The target is CspD, a bacterial cold shock-like protein. Its site is a face of β-strands bordered by loops and a short helical segment.

Target sequence: MEIGIVKWFNNAKGFGFISAEGVDADIFAHYSVIEMDGYRSLKAGQKVQFEVLHSDKGSHATKIIPIADTQE

Starting nanobody (VHH), the first reference: QVQLQESGGGLVQAGGSLRLSCAASGSLSSFYINGWYRQAPGKEREFVAAILNSGTTFYRDSVKGRFTISRDNAKNTVYLQMNSLKPEDTAVYYCAAFRLRRGSESDYWGQGTQVTVSS

On the target, the strands present Trp8, Phe15, Phe17, Phe28, His30 and His60, and the loops add Lys13, Asp26 and Arg40. Numbering is sequential along each chain, not an antibody scheme, and all mutations are in the binder. Every structure and outcome here comes from computation, with none measured experimentally.

## Mutant 1

As a result of Ile33→Phe in CDR1 and Asp107→Glu in CDR3, predicted affinity is lost. Phe33 lies against target Phe15 and Phe28 as isoleucine does, and Glu107 keeps the salt bridge to target Lys13. Both side chains grow, but the unchanged contacts do not explain the decline.

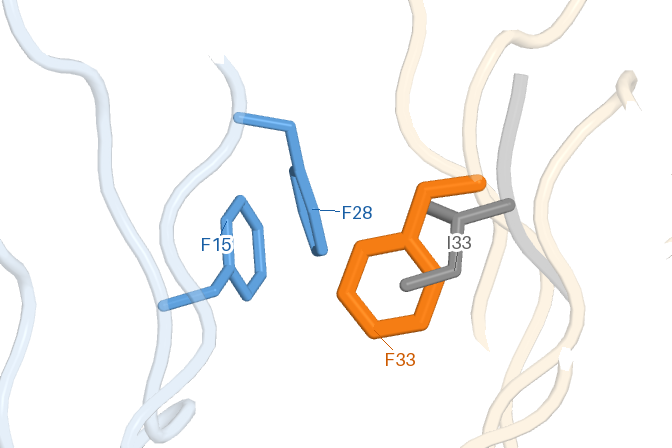
Ile33→Phe, with the old side chain in gray, the new one in orange, and target Phe15 and Phe28 in blue. Only one of the repeated predictions is pictured each time, with dashes for its possible hydrogen bonds; the text counts only contacts that most of the models share.

## Mutant 2

For binding to the target, Leu100→Tyr in CDR3 is predicted to be beneficial. Leucine rests on target Phe15 and Phe17. Tyrosine keeps Phe17, exchanges Phe15 for Trp8, and hydrogen-bonds to target Lys7 and Asp26. A ring with a polar tip plausibly suits this border between aromatic and charged residues. This mutant becomes the reference.

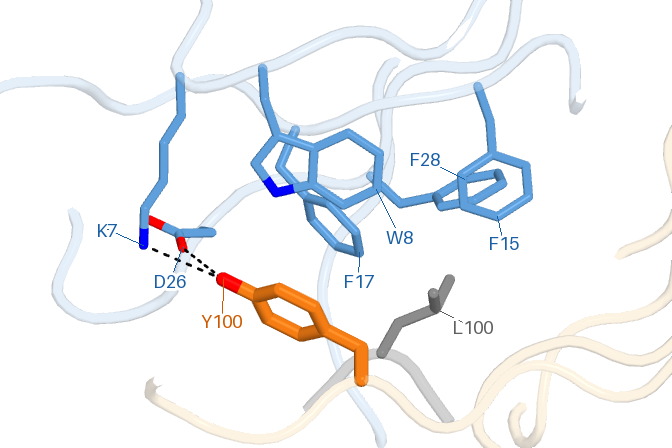
Leu100→Tyr among target Lys7, Trp8, Phe15, Phe17 and Asp26.

## Mutant 3

Taken on its own, Leu52→Asp in CDR2 appears to strongly disfavor modelled binding. Leucine sits against target Phe28 and His60, which aspartate hardly reaches. Binder Thr56 gains a hydrogen bond to that histidine, while binder Phe58 loses contact with it. The likely cost is replacing nonpolar packing with a charge beside an aromatic ring.

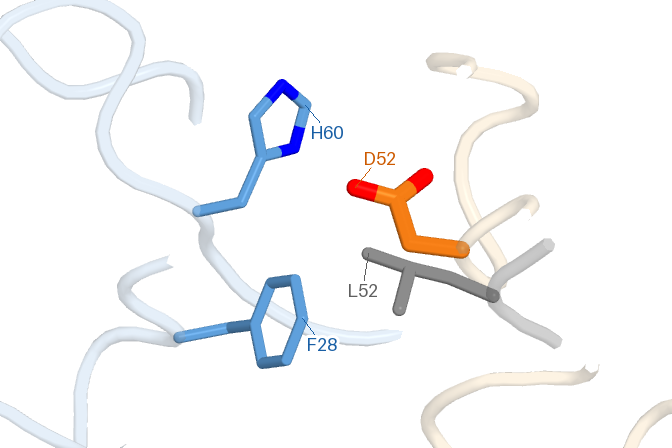
Leu52→Asp beside target Phe28 and His60.

## Mutant 4

With Leu52→Pro and Tyr100→Ser, the modelled association deteriorates sharply. Proline keeps target Phe28 but loses His60. Serine gives up the tyrosine's contacts and only grazes target Trp8, although binder Arg101 gains a backbone hydrogen bond with Trp8 and packing against target Phe17. The two mutations' effects cannot be separated.

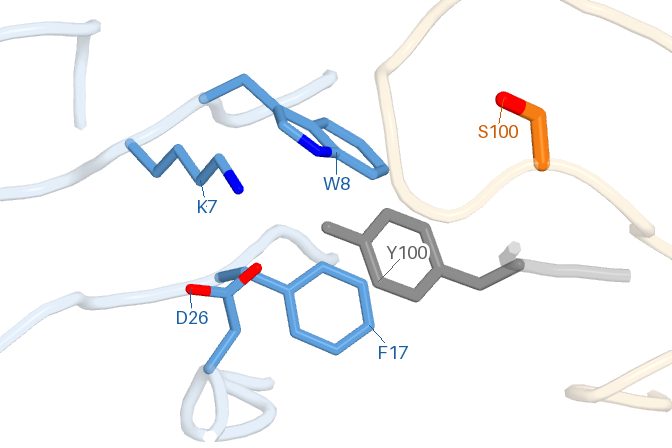
Tyr100→Ser with target Lys7, Trp8, Phe17 and Asp26.

## Mutant 5

As a result of Ile33→Leu and, in CDR3, Ser106→Thr, predicted affinity is gained. Leu33 meets the same target rings, Phe15 and Phe28, and position 106 has no lasting contact either way. Binder Phe58 loses target His60. Leucine branches farther from the backbone and may fit the rings better, though this pair does not isolate it. Both mutations join Tyr100 in the reference.

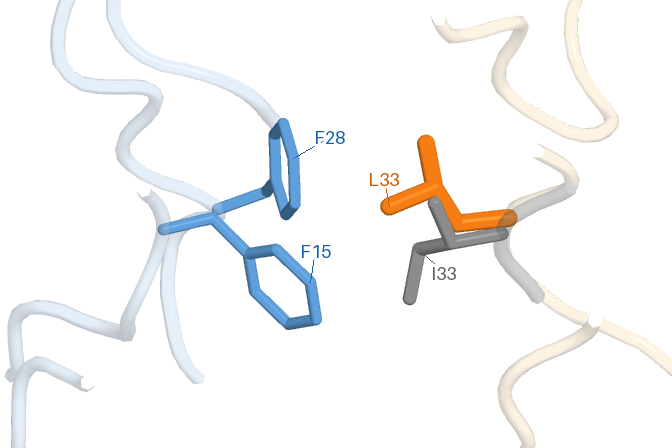
Ile33→Leu against target Phe15 and Phe28.

## Mutant 6

For binding, Tyr32→Asn in CDR1 with Ser54→Asp in CDR2 is predicted to be harmful. Tyr32 covers target Phe17 and Phe28 and hydrogen-bonds to the backbone of target Ser59, whereas asparagine holds none of these. Binder Asp54 and Thr56 gain hydrogen bonds to target His60, but binder Tyr100 loses target Asp26.

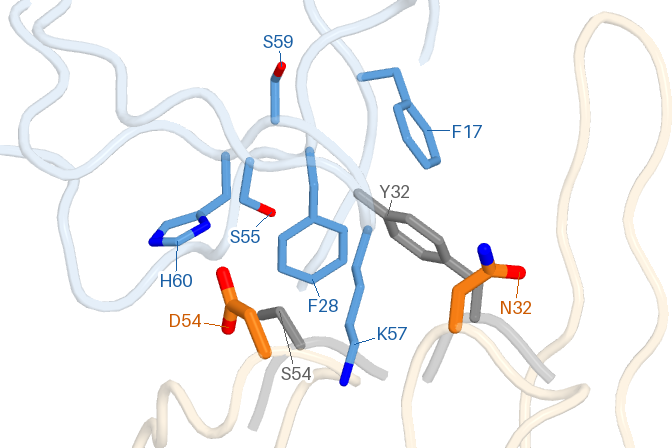
Tyr32→Asn and Ser54→Asp with target Phe17, Phe28, Ser59 and His60.

## Mutant 7

Taken on its own, Ser54→Asp appears binding-neutral in the model. Serine only brushes target Ser55 and Lys57, while aspartate hydrogen-bonds to target His60, a gain perhaps offset by the cost of shedding water. This points to Tyr32→Asn as the liability in mutant 6. The reference keeps Ser54.

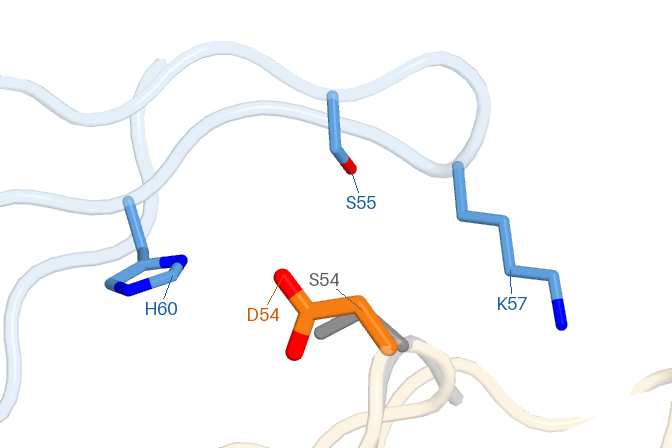
Ser54→Asp near target Ser55, Lys57 and His60.

## Mutant 8

With Thr56→Val and Phe58→Tyr in CDR2, the modelled association seems to hold. Valine, similar in shape to threonine, still touches target His60, and tyrosine keeps a ring against target Phe28 and His30. Removing one hydroxyl and adding another leaves the packing intact, and the pair is not carried forward.

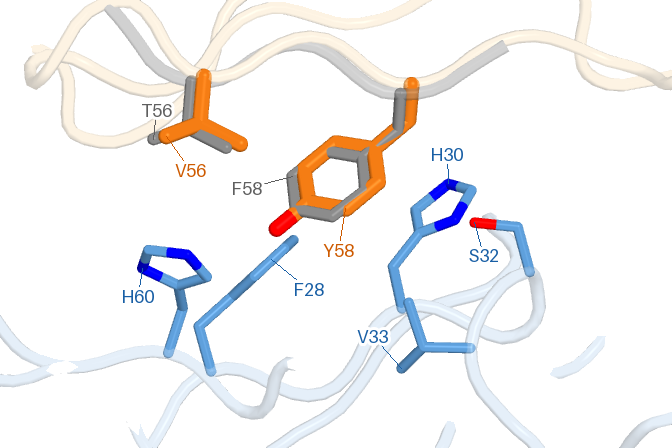
Thr56→Val and Phe58→Tyr with target Phe28, His30 and His60.

## Mutant 9

As a result of Leu52→Gly, much predicted affinity is lost. Without a side chain, position 52 no longer engages target Phe28 or His60. No charge is introduced here, so lost packing is a likely cause shared with Leu52→Asp, and glycine may also loosen the loop.

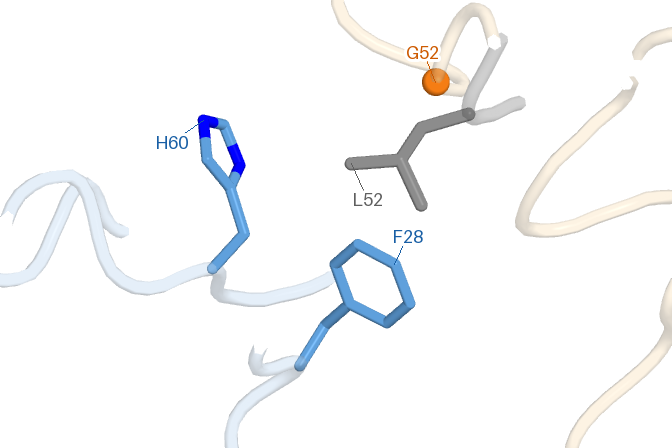
Leu52→Gly beside target Phe28 and His60.

## Mutant 10

For binding, Leu52→Ile is predicted to be harmful. Isoleucine retains both target partners, Phe28 and His60, so the contacts alone do not explain it. The penalty is smaller than for glycine or aspartate, suggesting that nonpolar bulk helps and that leucine's shape matters too.

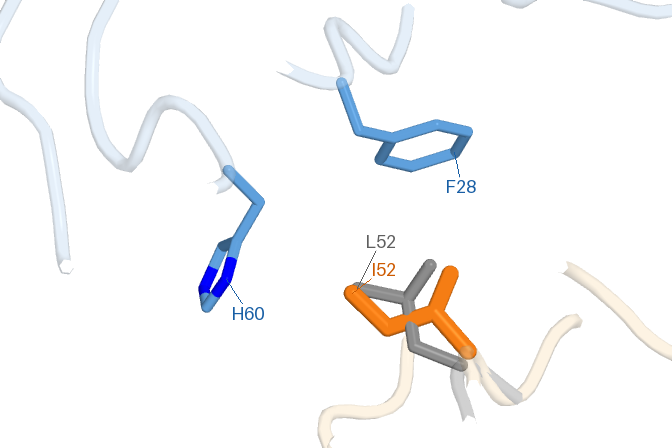
Leu52→Ile beside target Phe28 and His60.

## Mutant 11

Taken together, Phe58→His and Tyr100→Ser appear to strongly disfavor modelled binding. His58 keeps target His30 and hydrogen-bonds to target Ser32, but leaves Phe28. Ser100 again barely reaches target Trp8, with binder Arg101 picking up Trp8 and Phe17. Binder Glu105 also loses target Trp8 and its salt bridge to Lys13. Either mutation could be responsible.

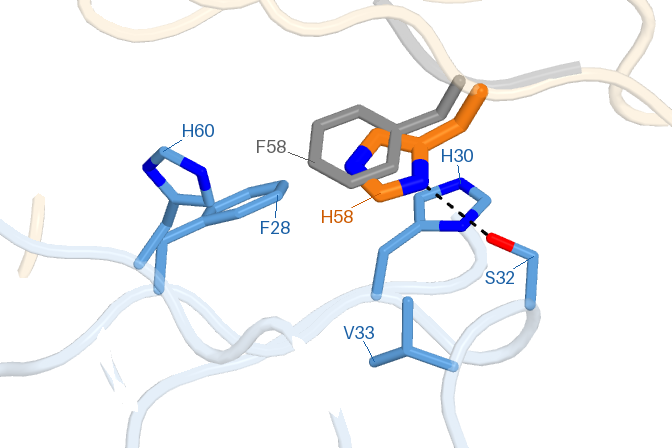
Phe58→His with target Phe28, His30 and Ser32.

## Mutant 12

With Phe58→Val and Asp107→Gln, the modelled association deteriorates severely. No reliable complex emerges, so the new contacts are unknown. The pair removes both the ring that meets target Phe28 and His30 and the charge that pairs with target Lys13.

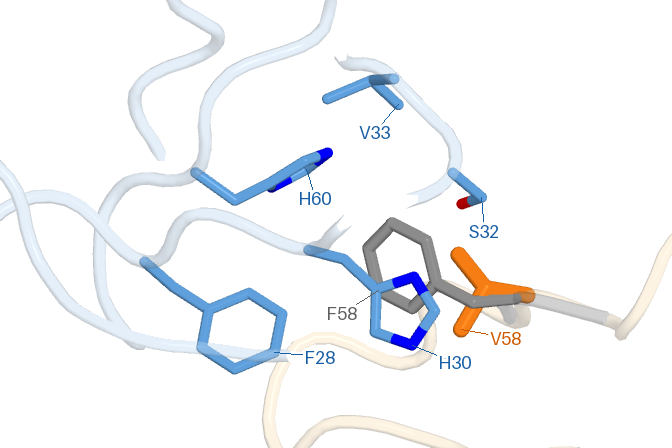
Phe58→Val, laid onto the reference's pose, near target Phe28 and His30.

## Mutant 13

As a result of Tyr100→Glu, predicted affinity is neither gained nor lost. Glutamate abandons target Trp8, Phe17 and Asp26, and binder Glu105 loses target Trp8 and Lys13. However, binder Arg101 takes up Trp8 and Phe17, and binder Tyr32 trades its bond to target Ser59 for packing against Phe15. This rearrangement may compensate. The reference keeps Tyr100.

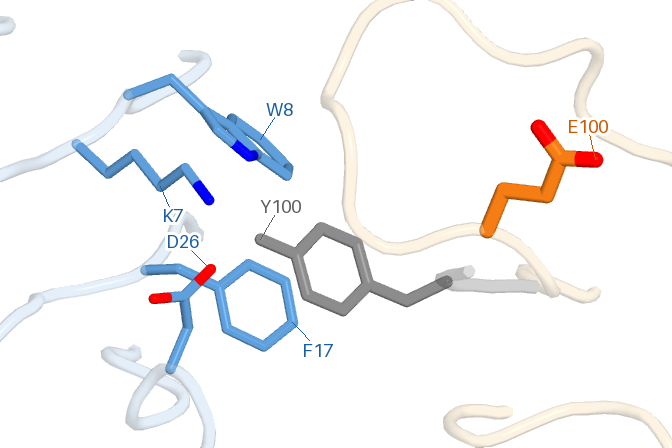
Tyr100→Glu with target Lys7, Trp8, Phe17 and Asp26.

## Mutant 14

For binding, Asp107→Lys is predicted to be very harmful. Aspartate forms a salt bridge with target Lys13, and after the charge reversal the binder cannot be placed with confidence. Losing that ion pair and bringing two positive charges together is the probable reason.

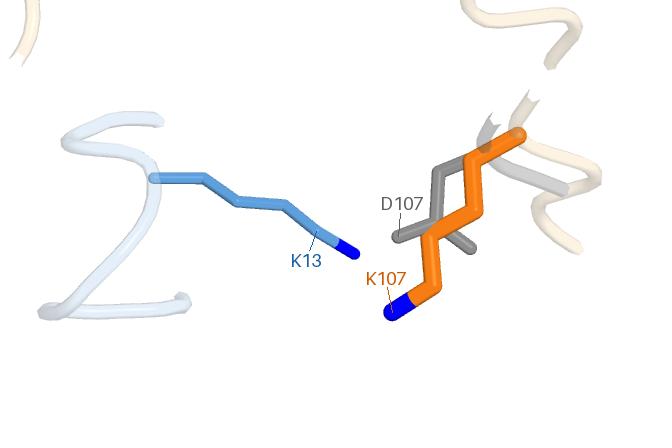
Asp107→Lys with target Lys13.

## Mutant 15

Taken together, Tyr32→Leu and Phe58→Tyr appear to favor modelled binding. Leu32 keeps target Phe17 and Phe28 without the bond to Ser59, suggesting that nonpolar coverage is what this position needs. Tyr58 keeps target Phe28 and His30, and binder Thr56 gains a hydrogen bond to target His60. Neither mutation is tested alone, and both enter the reference.

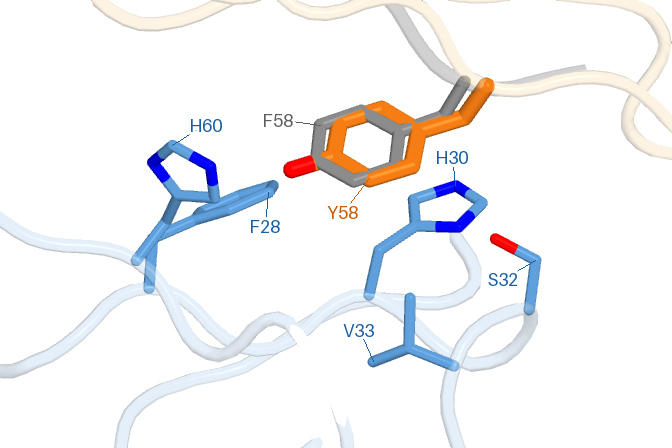
Phe58→Tyr with target Phe28, His30 and His60.

## Mutant 16

With Tyr100→Asn, the modelled association seems to deteriorate. Asparagine loses target Trp8 and Asp26 and only skims Phe17. Binder Glu105 comes off target Trp8 and Phe15, and binder Thr56 loses its bond to target His60. Unlike in the glutamate mutant, binder Arg101 gains nothing, which may explain the different outcome.

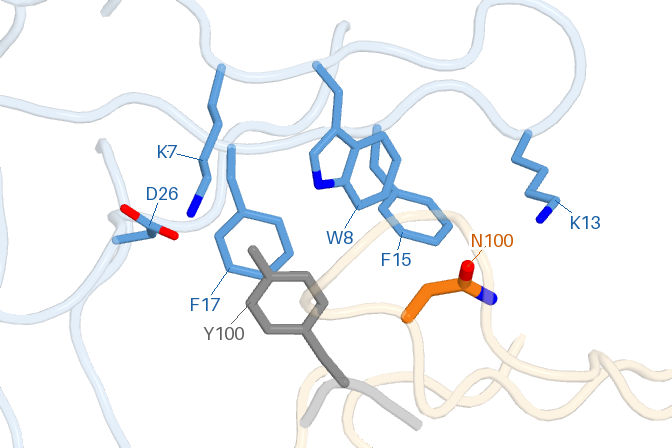
Tyr100→Asn with target Trp8, Phe15, Phe17 and Asp26.

## Mutant 17

As a result of Leu33→Ile and Tyr100→Phe, predicted affinity falls steeply. Ile33 still meets target Phe15 and Phe28. Phe100 lies on target Trp8, Phe15 and Phe17 but has no hydroxyl for Asp26. Binder Leu32 loses target Phe28, binder Glu105 loses Trp8, and binder Thr56 loses its bond to target His60. The missing hydroxyl cannot be singled out.

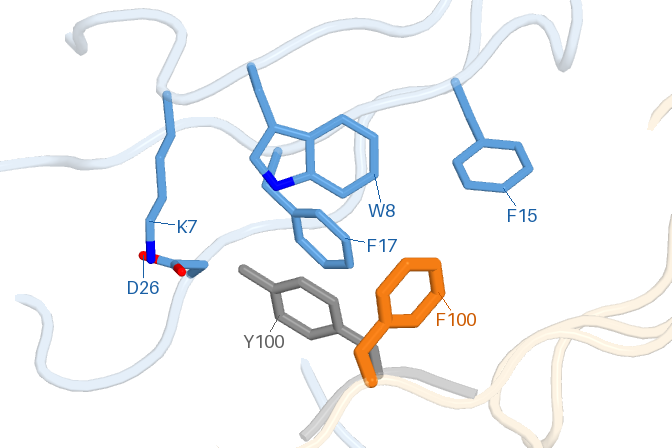
Tyr100→Phe with target Trp8, Phe15, Phe17 and Asp26.

## Mutant 18

For binding, Tyr58→Gln with Tyr100→Arg is predicted to be very harmful. The model finds no dependable arrangement for the complex. Flexible polar chains replace two rings, one on target Phe28 and His30 and the other on target Trp8 and Phe17, and the share of each in the loss is unknown.

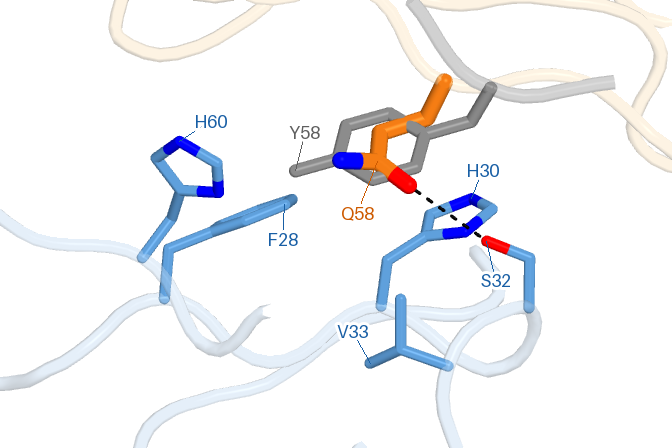
Tyr58→Gln with target Phe28, His30 and His60.

## Mutant 19

Taken on its own, Leu33→Ile appears to strongly disfavor modelled binding. Both isomers touch target Phe15 and Phe28, but with isoleucine, binder Leu32 loses Phe28 and binder Thr56 loses its bond to target His60. Branching next to the backbone may disturb how neighboring residues sit. This reversion could account for mutant 17, and it supports a role for Leu33 in mutant 5.

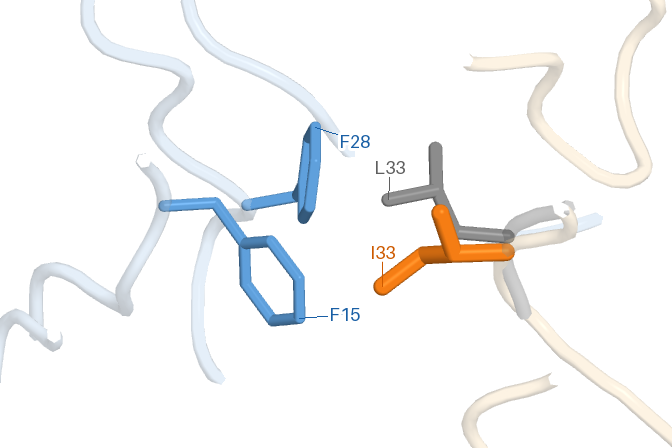
Leu33→Ile against target Phe15 and Phe28.

## The final design and what the target wants

The best design is mutant 15, which carries Tyr32→Leu, Ile33→Leu, Phe58→Tyr, Leu100→Tyr and Ser106→Thr. Its interface is modelled with confidence, and its predicted binding is far better than that of the starting nanobody.

Final sequence: QVQLQESGGGLVQAGGSLRLSCAASGSLSSFLLNGWYRQAPGKEREFVAAILNSGTTYYRDSVKGRFTISRDNAKNTVYLQMNSLKPEDTAVYYCAAFRYRRGSETDYWGQGTQVTVSS

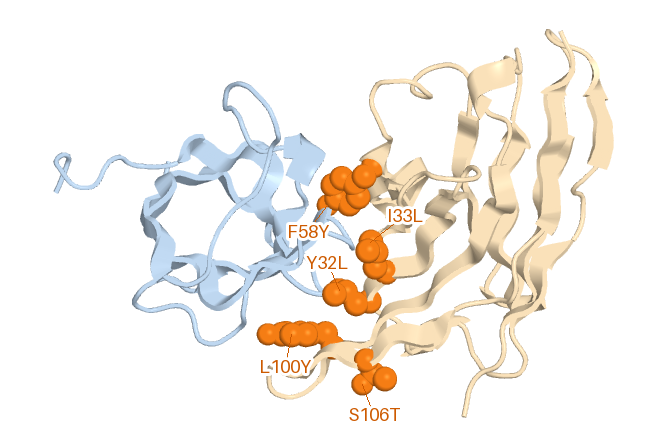
The final complex, with the target in pale blue, the binder in pale orange, and side chains that differ from the start as orange spheres.

The predictions favor a binder that covers the target's aromatic face with well-fitted nonpolar side chains. Leucines at binder positions 32, 33 and 52 converge on target Phe28, and at 33 and 52 even isoleucine does worse. Binder position 58 accommodates phenylalanine or tyrosine, while other residues there fare badly, though always alongside a second mutation.

Around that core, the predictions favor aspartate at binder position 107, facing target Lys13, and tyrosine at 100, spanning target Trp8, Phe17 and Asp26. Glutamate at 100 is tolerated, apparently through rearrangement. Binder Tyr37, Phe47, Asn53, Asp61, Phe98 and Glu105 also make contacts, but their preferences are untested.

The changes to avoid, on these predictions, are small or polar side chains at binder position 52 and probably 32, β-branching at 33 and 52, asparagine at 100, and a positive charge at 107.